Mutating a minibinder against a Rieske domain protein

The target is a Rieske domain-containing protein from Sphingomonadaceae.

Target sequence: MKNEDRIEVAKLAELAAGESRAFCVRRQPILVCNSGGKIYAVANECSHAFQALEAGRIGAGWIACPAHGTRFDLATGEPLNPPAVENIATFPVEIENGRIFVDVSSIA

Starting binder: PSEEEIERRLAREDAQFLYEVRSKFPTEELEIYIRLVKEWIAANKGKTSKSMKRAYRANKRVYKMLLKERRRRQ

Predicted structure:
Amino acid sequence: MKNEDRIEVAKLAELAAGESRAFCVRRQPILVCNSGGKIYAVANECSHAFQALEAGRIGAGWIACPAHGTRFDLATGEPLNPPAVENIATFPVEIENGRIFVDVSSIA
Amino acid sequence: PSEEEIERRLAREDAQFLYEVRSKFPTEELEIYIRLVKEWIAANKGKTSKSMKRAYRANKRVYKMLLKERRRRQ
Repeated sequence: MKNEDRIEVAKLAELAAGESRAFCVRRQPILVCNSGGKIYAVANECSHAFQALEAGRIGAGWIACPAHGTRFDLATGEPLNPPAVENIATFPVEIENGRIFVDVSSIA
Repeated sequence: PSEEEIERRLAREDAQFLYEVRSKFPTEELEIYIRLVKEWIAANKGKTSKSMKRAYRANKRVYKMLLKERRRRQ
């Protein structure tokens, strides 16, 4: 796929475990999360109340919506508890030379 | 973390949630959350990933605890 869909969003050293950083790419709010040393990218919007997720607590492979506490699986976007019942979008992540890239090809 | 560590952490979270429900939820909010957990369970029946199977079991445990608390208040 074309390099234009591979967006560098941060350096790995800039994002400690338990931290997240918000970006807006092609009008899509995206949250890049470090959970236990692994980097994930998800829609920065809870599927229940459309609340931004960036203030949410990060746990082992999940992020909790700060509004009502739905935890979303960071790998799949699946809601692990109510009130949300729908997934949030996820975006592939690549780490290269300490640089974090997000694949935004799914964003029109 | 090991599966055993994950299960202990989830059990601790369940116990903390039950304490919050008993001490801080008026009956009206308890009824709302019972409905929400029931809806979540119905929506996610049959999911196959490890995390969703674990979440499904946990939410079924939470549902039982909420129903027990509702009976206690009656």

All structures and effects on binding here are computational judgments drawn from a modelled interface, not measurements.

Problem. Ala55, on the binder's third helix, rests against target Leu80. What does A55F do?

Solution. It is predicted to boost binding greatly, and is carried forward. Phe55 keeps target Leu80 and also reaches Trp62 and Arg71, probably filling space that a methyl group leaves empty. Binder Ile6 now meets target Ala60, while binder Asp14 and Lys47 form salt bridges with target Arg71 and Glu78, respectively.

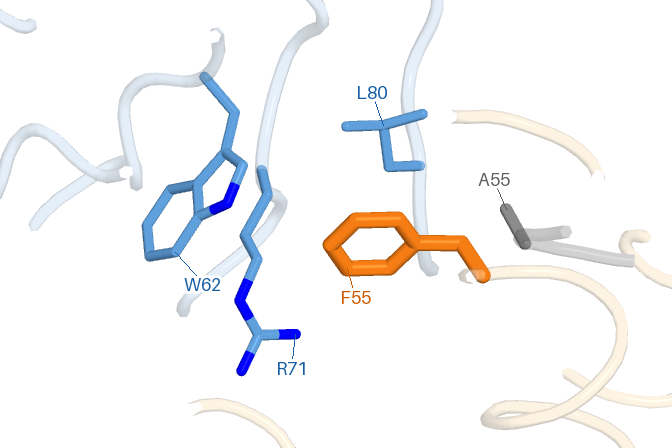
A55F, with the old side chain gray, the new one orange, and target Trp62, Arg71 and Leu80 blue. These views use one predicted model apiece and draw its polar contacts as dashes; the text counts only contacts that most of the models share.

Problem. One turn along, binder Asn59 hydrogen-bonds to the backbone of target Leu80. How does N59Q compare with the best design so far?

Solution. Predicted binding is far weaker, and the variant cannot be placed reliably. The extra methylene may push the amide past its backbone partner.

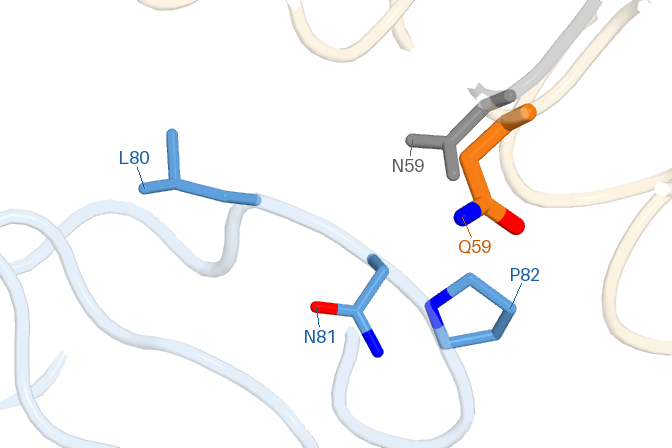
N59Q beside target Leu80, Asn81 and Pro82.

Problem. The binder's second-helix Leu36 lies against target Pro82 and Pro83, and its loop residue Lys47 pairs with target Glu78. What follows from L36R+K47A?

Solution. A large predicted loss follows, with no dependable binding position. Putting charge against the prolines or removing the salt bridge could each be responsible.

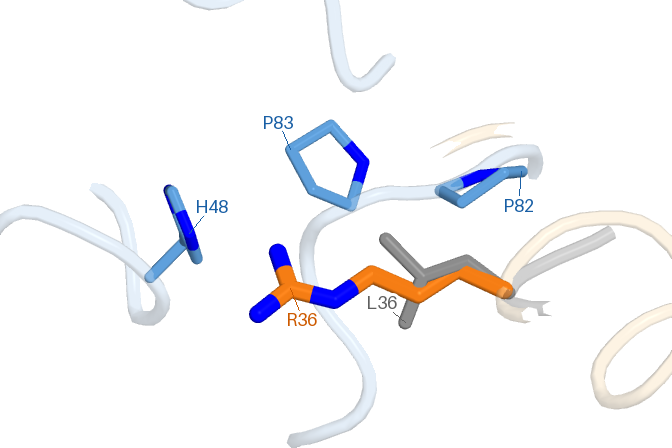
L36R near target His48, Pro82 and Pro83.

Problem. The binder's first-helix Leu10 grazes target Arg71, while its second-helix Tyr33 touches target Pro82 and hydrogen-bonds to that residue's backbone. How does L10E+Y33F fare?

Solution. It is predicted to diminish binding sharply. Glu10 finds no lasting partner, and Phe33 touches target Pro82 and Pro83 without the hydrogen bond. Binder Asn59 gains target Asn81, but binder Ser51 loses its bond to target Asp73. The new charge, the missing hydroxyl or both may matter.

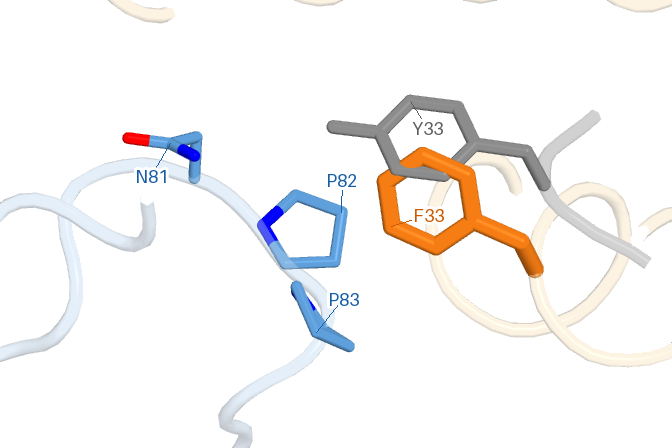
Y33F beside target Asn81, Pro82 and Pro83.

Problem. Binder Leu10 only brushes target Arg71, and Ala43 on the second helix has no stable contact. What about L10I+A43K?

Solution. Predicted binding is stronger, so both mutations join A55F in the best design so far. Ile10 settles against target Trp62, and Lys43 hydrogen-bonds to the backbone of target Val85, although binder Arg9 now sits near the similarly charged target Arg57. Either the nonpolar fit or lysine's reach could explain the gain.

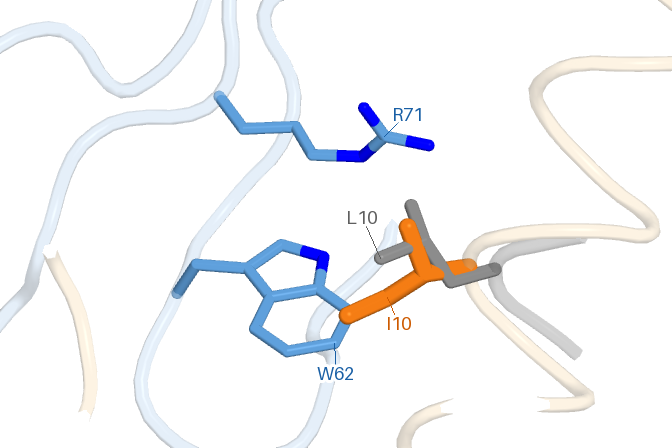
L10I with target Trp62 and Arg71.

Problem. Ala58 and Glu69, on the binder's third helix, have no consistent target partners. What does A58V+E69L do?

Solution. The pair is predicted to be damaging. Neither new side chain engages the target, yet the binder shifts. Its Leu18, Arg22 and Met52 gain contacts, while its Ile6 leaves target Ala60 and its Glu13 loses a salt bridge to target Arg57. Direct contacts do not explain the movement.

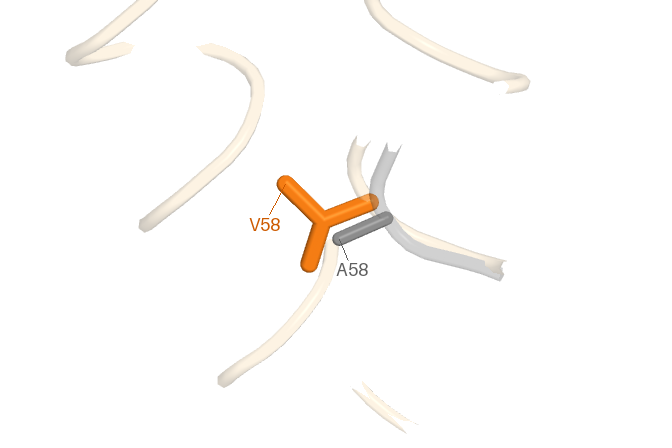
A58V, with no target residue close enough to draw.

Problem. Like Ala58, the binder's first-helix Arg22 makes no sustained target contact. How does R22Y+A58V fare?

Solution. Predicted binding is much weaker. Tyr22 hydrogen-bonds to the backbone of target His68, but the binder moves, giving up its packing with target Ala60 and its bridge to target Arg57. The new bond apparently fails to compensate.

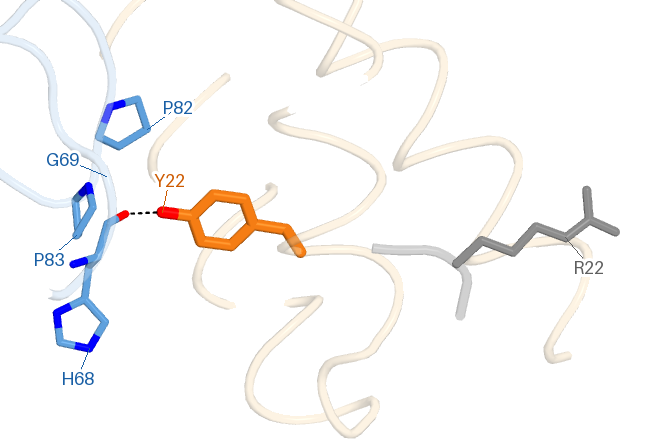
R22Y near target His68, Gly69, Pro82 and Pro83, with the old binder overlaid on the new pose.

Problem. Binder Phe55 spans target Trp62, Arg71 and Leu80. What happens with the reversion F55A?

Solution. The predicted loss is large. Of those partners, Ala55 retains only Leu80. Despite new contacts elsewhere, binder Ile6, Asp14 and Leu36 lose target Ala60, Arg71 and Pro82, respectively, suggesting that the ring helps seat the other helices.

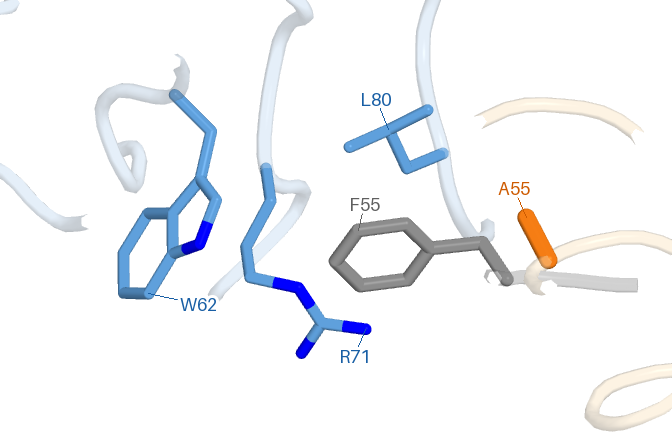
F55A facing target Trp62, Arg71 and Leu80.

Problem. Binder Phe55 covers that same patch, while nearby Ala58 has no regular partner. What does F55A+A58V give?

Solution. It is predicted to diminish binding greatly. Ala55 reaches only target Leu80, Val58 adds no contact, and the binder shifts. Extra bulk a turn away seems no substitute for the ring.

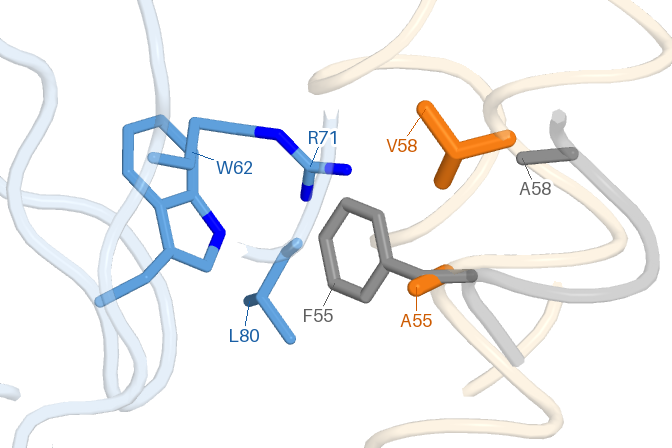
F55A+A58V with target Trp62, Arg71 and Leu80.

Problem. Binder Ile10 touches target Trp62, and binder Leu36 touches target Pro82 and Pro83. What is the effect of I10K+L36F?

Solution. The variant is predicted to be severely damaging, and no reliable bound arrangement emerges. Lysine may spoil a nonpolar contact, or phenylalanine may crowd the prolines; this variant cannot separate the two.

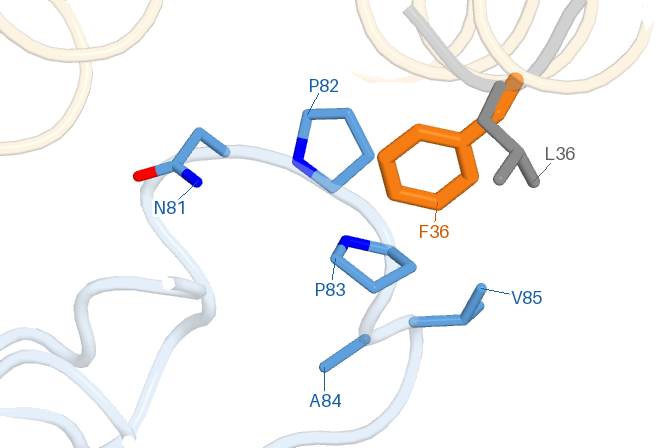
L36F beside target residues Asn81 through Val85, with the variant overlaid on the earlier design's pose.

Problem. Binder Arg22 has no steady partner on the target. What does R22Y do alone?

Solution. Predicted binding is weaker. Tyr22 hydrogen-bonds to target Asn81 and the backbone of target Pro82, but the binder shifts, again losing the Ala60 packing and Arg57 bridge with the target. That displacement probably outweighs the new bonds. The milder loss than with R22Y+A58V suggests that A58V added its own cost there.

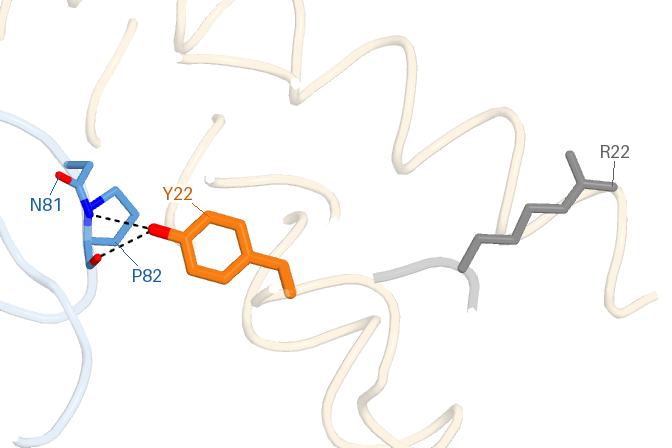
R22Y near target Asn81 and Pro82, with the old binder overlaid on the new pose.

Problem. Val37, on the binder's second helix, leans on target Pro82. How does V37L compare?

Solution. It is predicted to be tolerated, with about the same binding, and is not kept. Leu37 still meets target Pro82, so either aliphatic side chain seems to serve. Binder Trp40 loses that proline and binder Lys43 loses its backbone bond, without evident net cost.

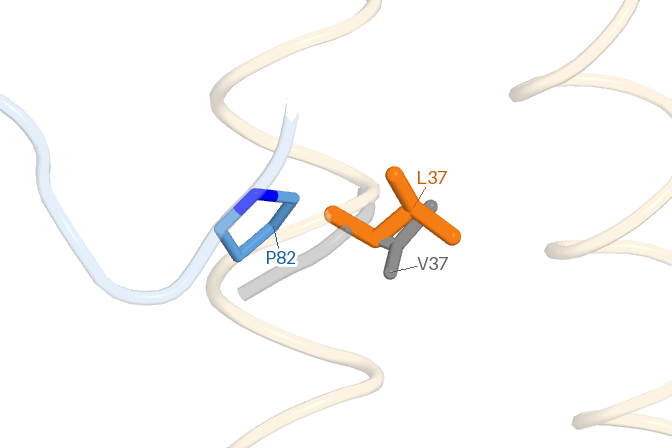
V37L beside target Pro82.

Problem. Gln16, on the binder's first helix, lacks a persistent target contact. What does Q16E do?

Solution. Predicted binding is essentially unchanged, and Gln16 stays. Glu16 has no partner either, so its charge probably lies too far away to matter.

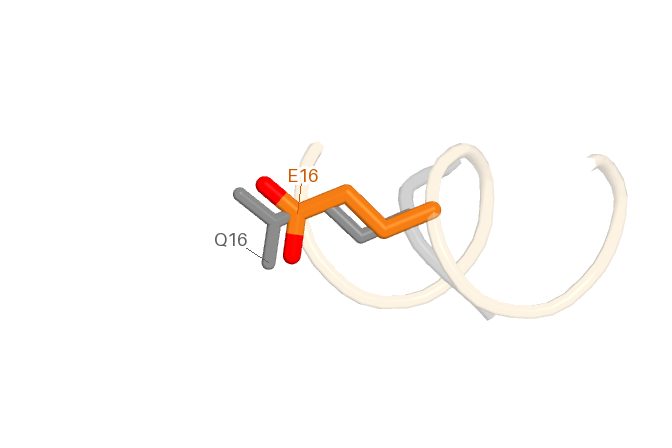
Q16E, with no target residue within drawing range.

Problem. Binder Phe55 nestles against target Trp62, Arg71 and Leu80. What follows from F55Y?

Solution. The result is a large predicted loss. Tyr55 keeps only target Leu80, and although the second helix gains contacts, the first loses its packing with target Ala60 and its bridge to target Arg57. The site may lack room or a polar partner for the hydroxyl.

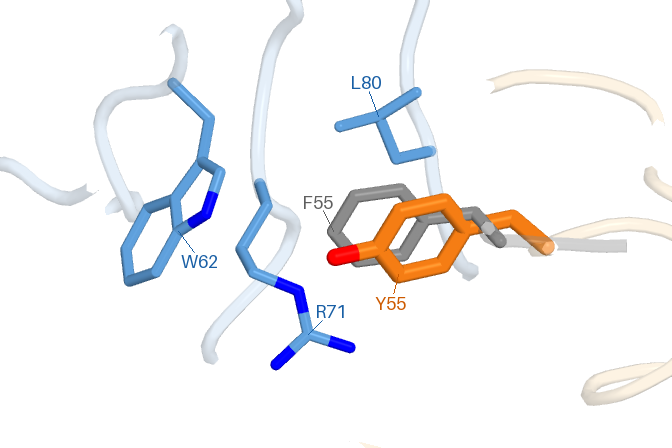
F55Y facing target Trp62, Arg71 and Leu80.

Problem. The binder's third-helix Met52 skims target Glu78 and Leu80, beside Phe55 on its Trp62, Arg71 and Leu80 target patch. How does M52N+F55Y fare?

Solution. Predicted binding is far weaker, with no trustworthy placement. F55Y could account for this by itself, leaving the effect of M52N unknown.

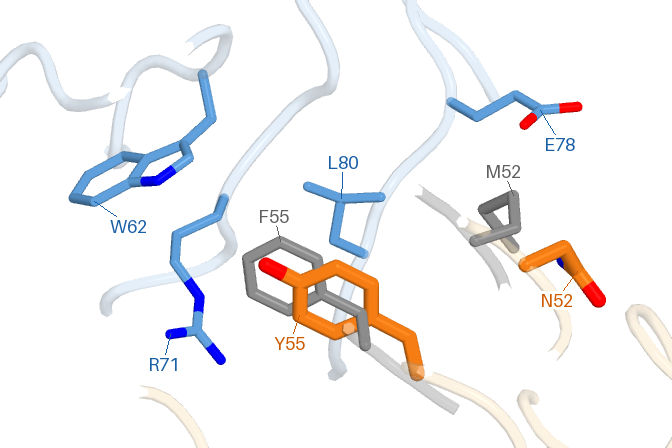
M52N+F55Y with target Trp62, Arg71, Glu78 and Leu80.

Problem. Binder Leu36 sits on target Pro82 and Pro83. What does L36F do alone?

Solution. It is predicted to diminish binding steeply. Phe36 touches target Pro79, Asn81, Pro82 and Val85, but the binder shifts, and its Trp40 loses both the hydrogen bond to the backbone of target Pro79 and its contact with target Asn81. The larger ring probably displaces its neighbour.

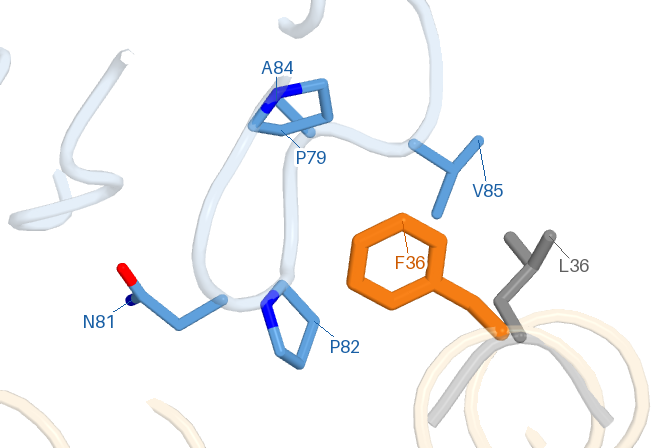
L36F among target Pro79, Asn81, Pro82, Ala84 and Val85, with the old binder overlaid on the new pose.

Problem. On the binder's first helix, Arg9 lies near target Arg57, and Glu13 bridges to target Arg57 and Arg71. What does R9V+E13D give?

Solution. Predicted binding is about level, and the pair is not adopted. Val9 has no stable contact, and the shorter Asp13 reaches only target Arg57. Relief of charge repulsion may offset the lost bridge.

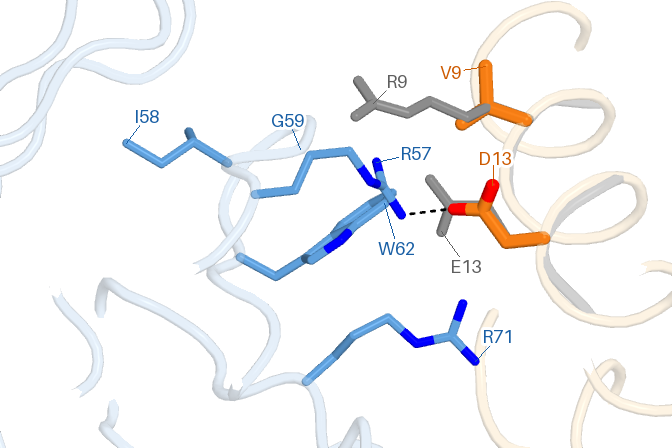
R9V+E13D near target Arg57, Trp62 and Arg71.

The best design overall is L10I+A43K+A55F, with far stronger predicted binding than the start and a confidently modelled interface.

Final binder: PSEEEIERRIAREDAQFLYEVRSKFPTEELEIYIRLVKEWIAKNKGKTSKSMKRFYRANKRVYKMLLKERRRRQ

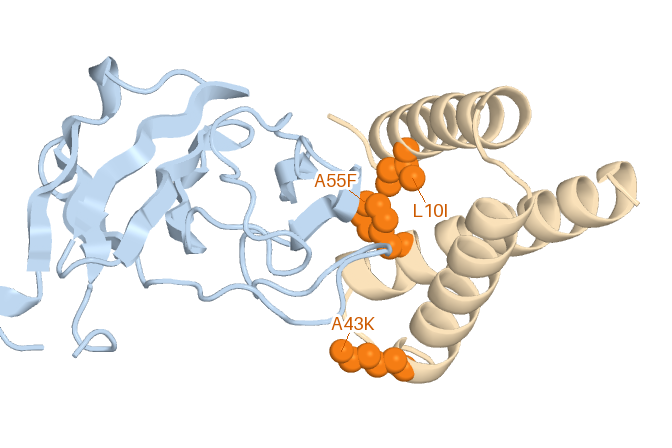
The final complex, with the target pale blue, the binder pale orange, and side chains that differ from the start as orange spheres.

The predictions favor, most clearly, phenylalanine at binder position 55 against target Trp62, Arg71 and Leu80; neither alanine nor tyrosine replaces it. Along the target loop from Pro79 to Pro83, they favor binder Leu36, valine or leucine at 37, and backbone hydrogen bonds from binder Trp40 and Asn59.

On the first helix, the favored design sets nonpolar Ile6 and Ile10 against target Trp62, acidic Glu13 against target Arg57 and Arg71, and Asp14 against the latter. Binder Lys43, Lys47 and Ser51 add polar links to target Val85, Glu78 and Asp73, respectively, though no variant isolates their value.

The predictions argue against an aromatic ring at binder position 36, a longer amide at 59, tyrosine at 22 and probably valine at 58. New contacts are not expected to help when they cost the first helix its hold on target Ala60 and Arg57.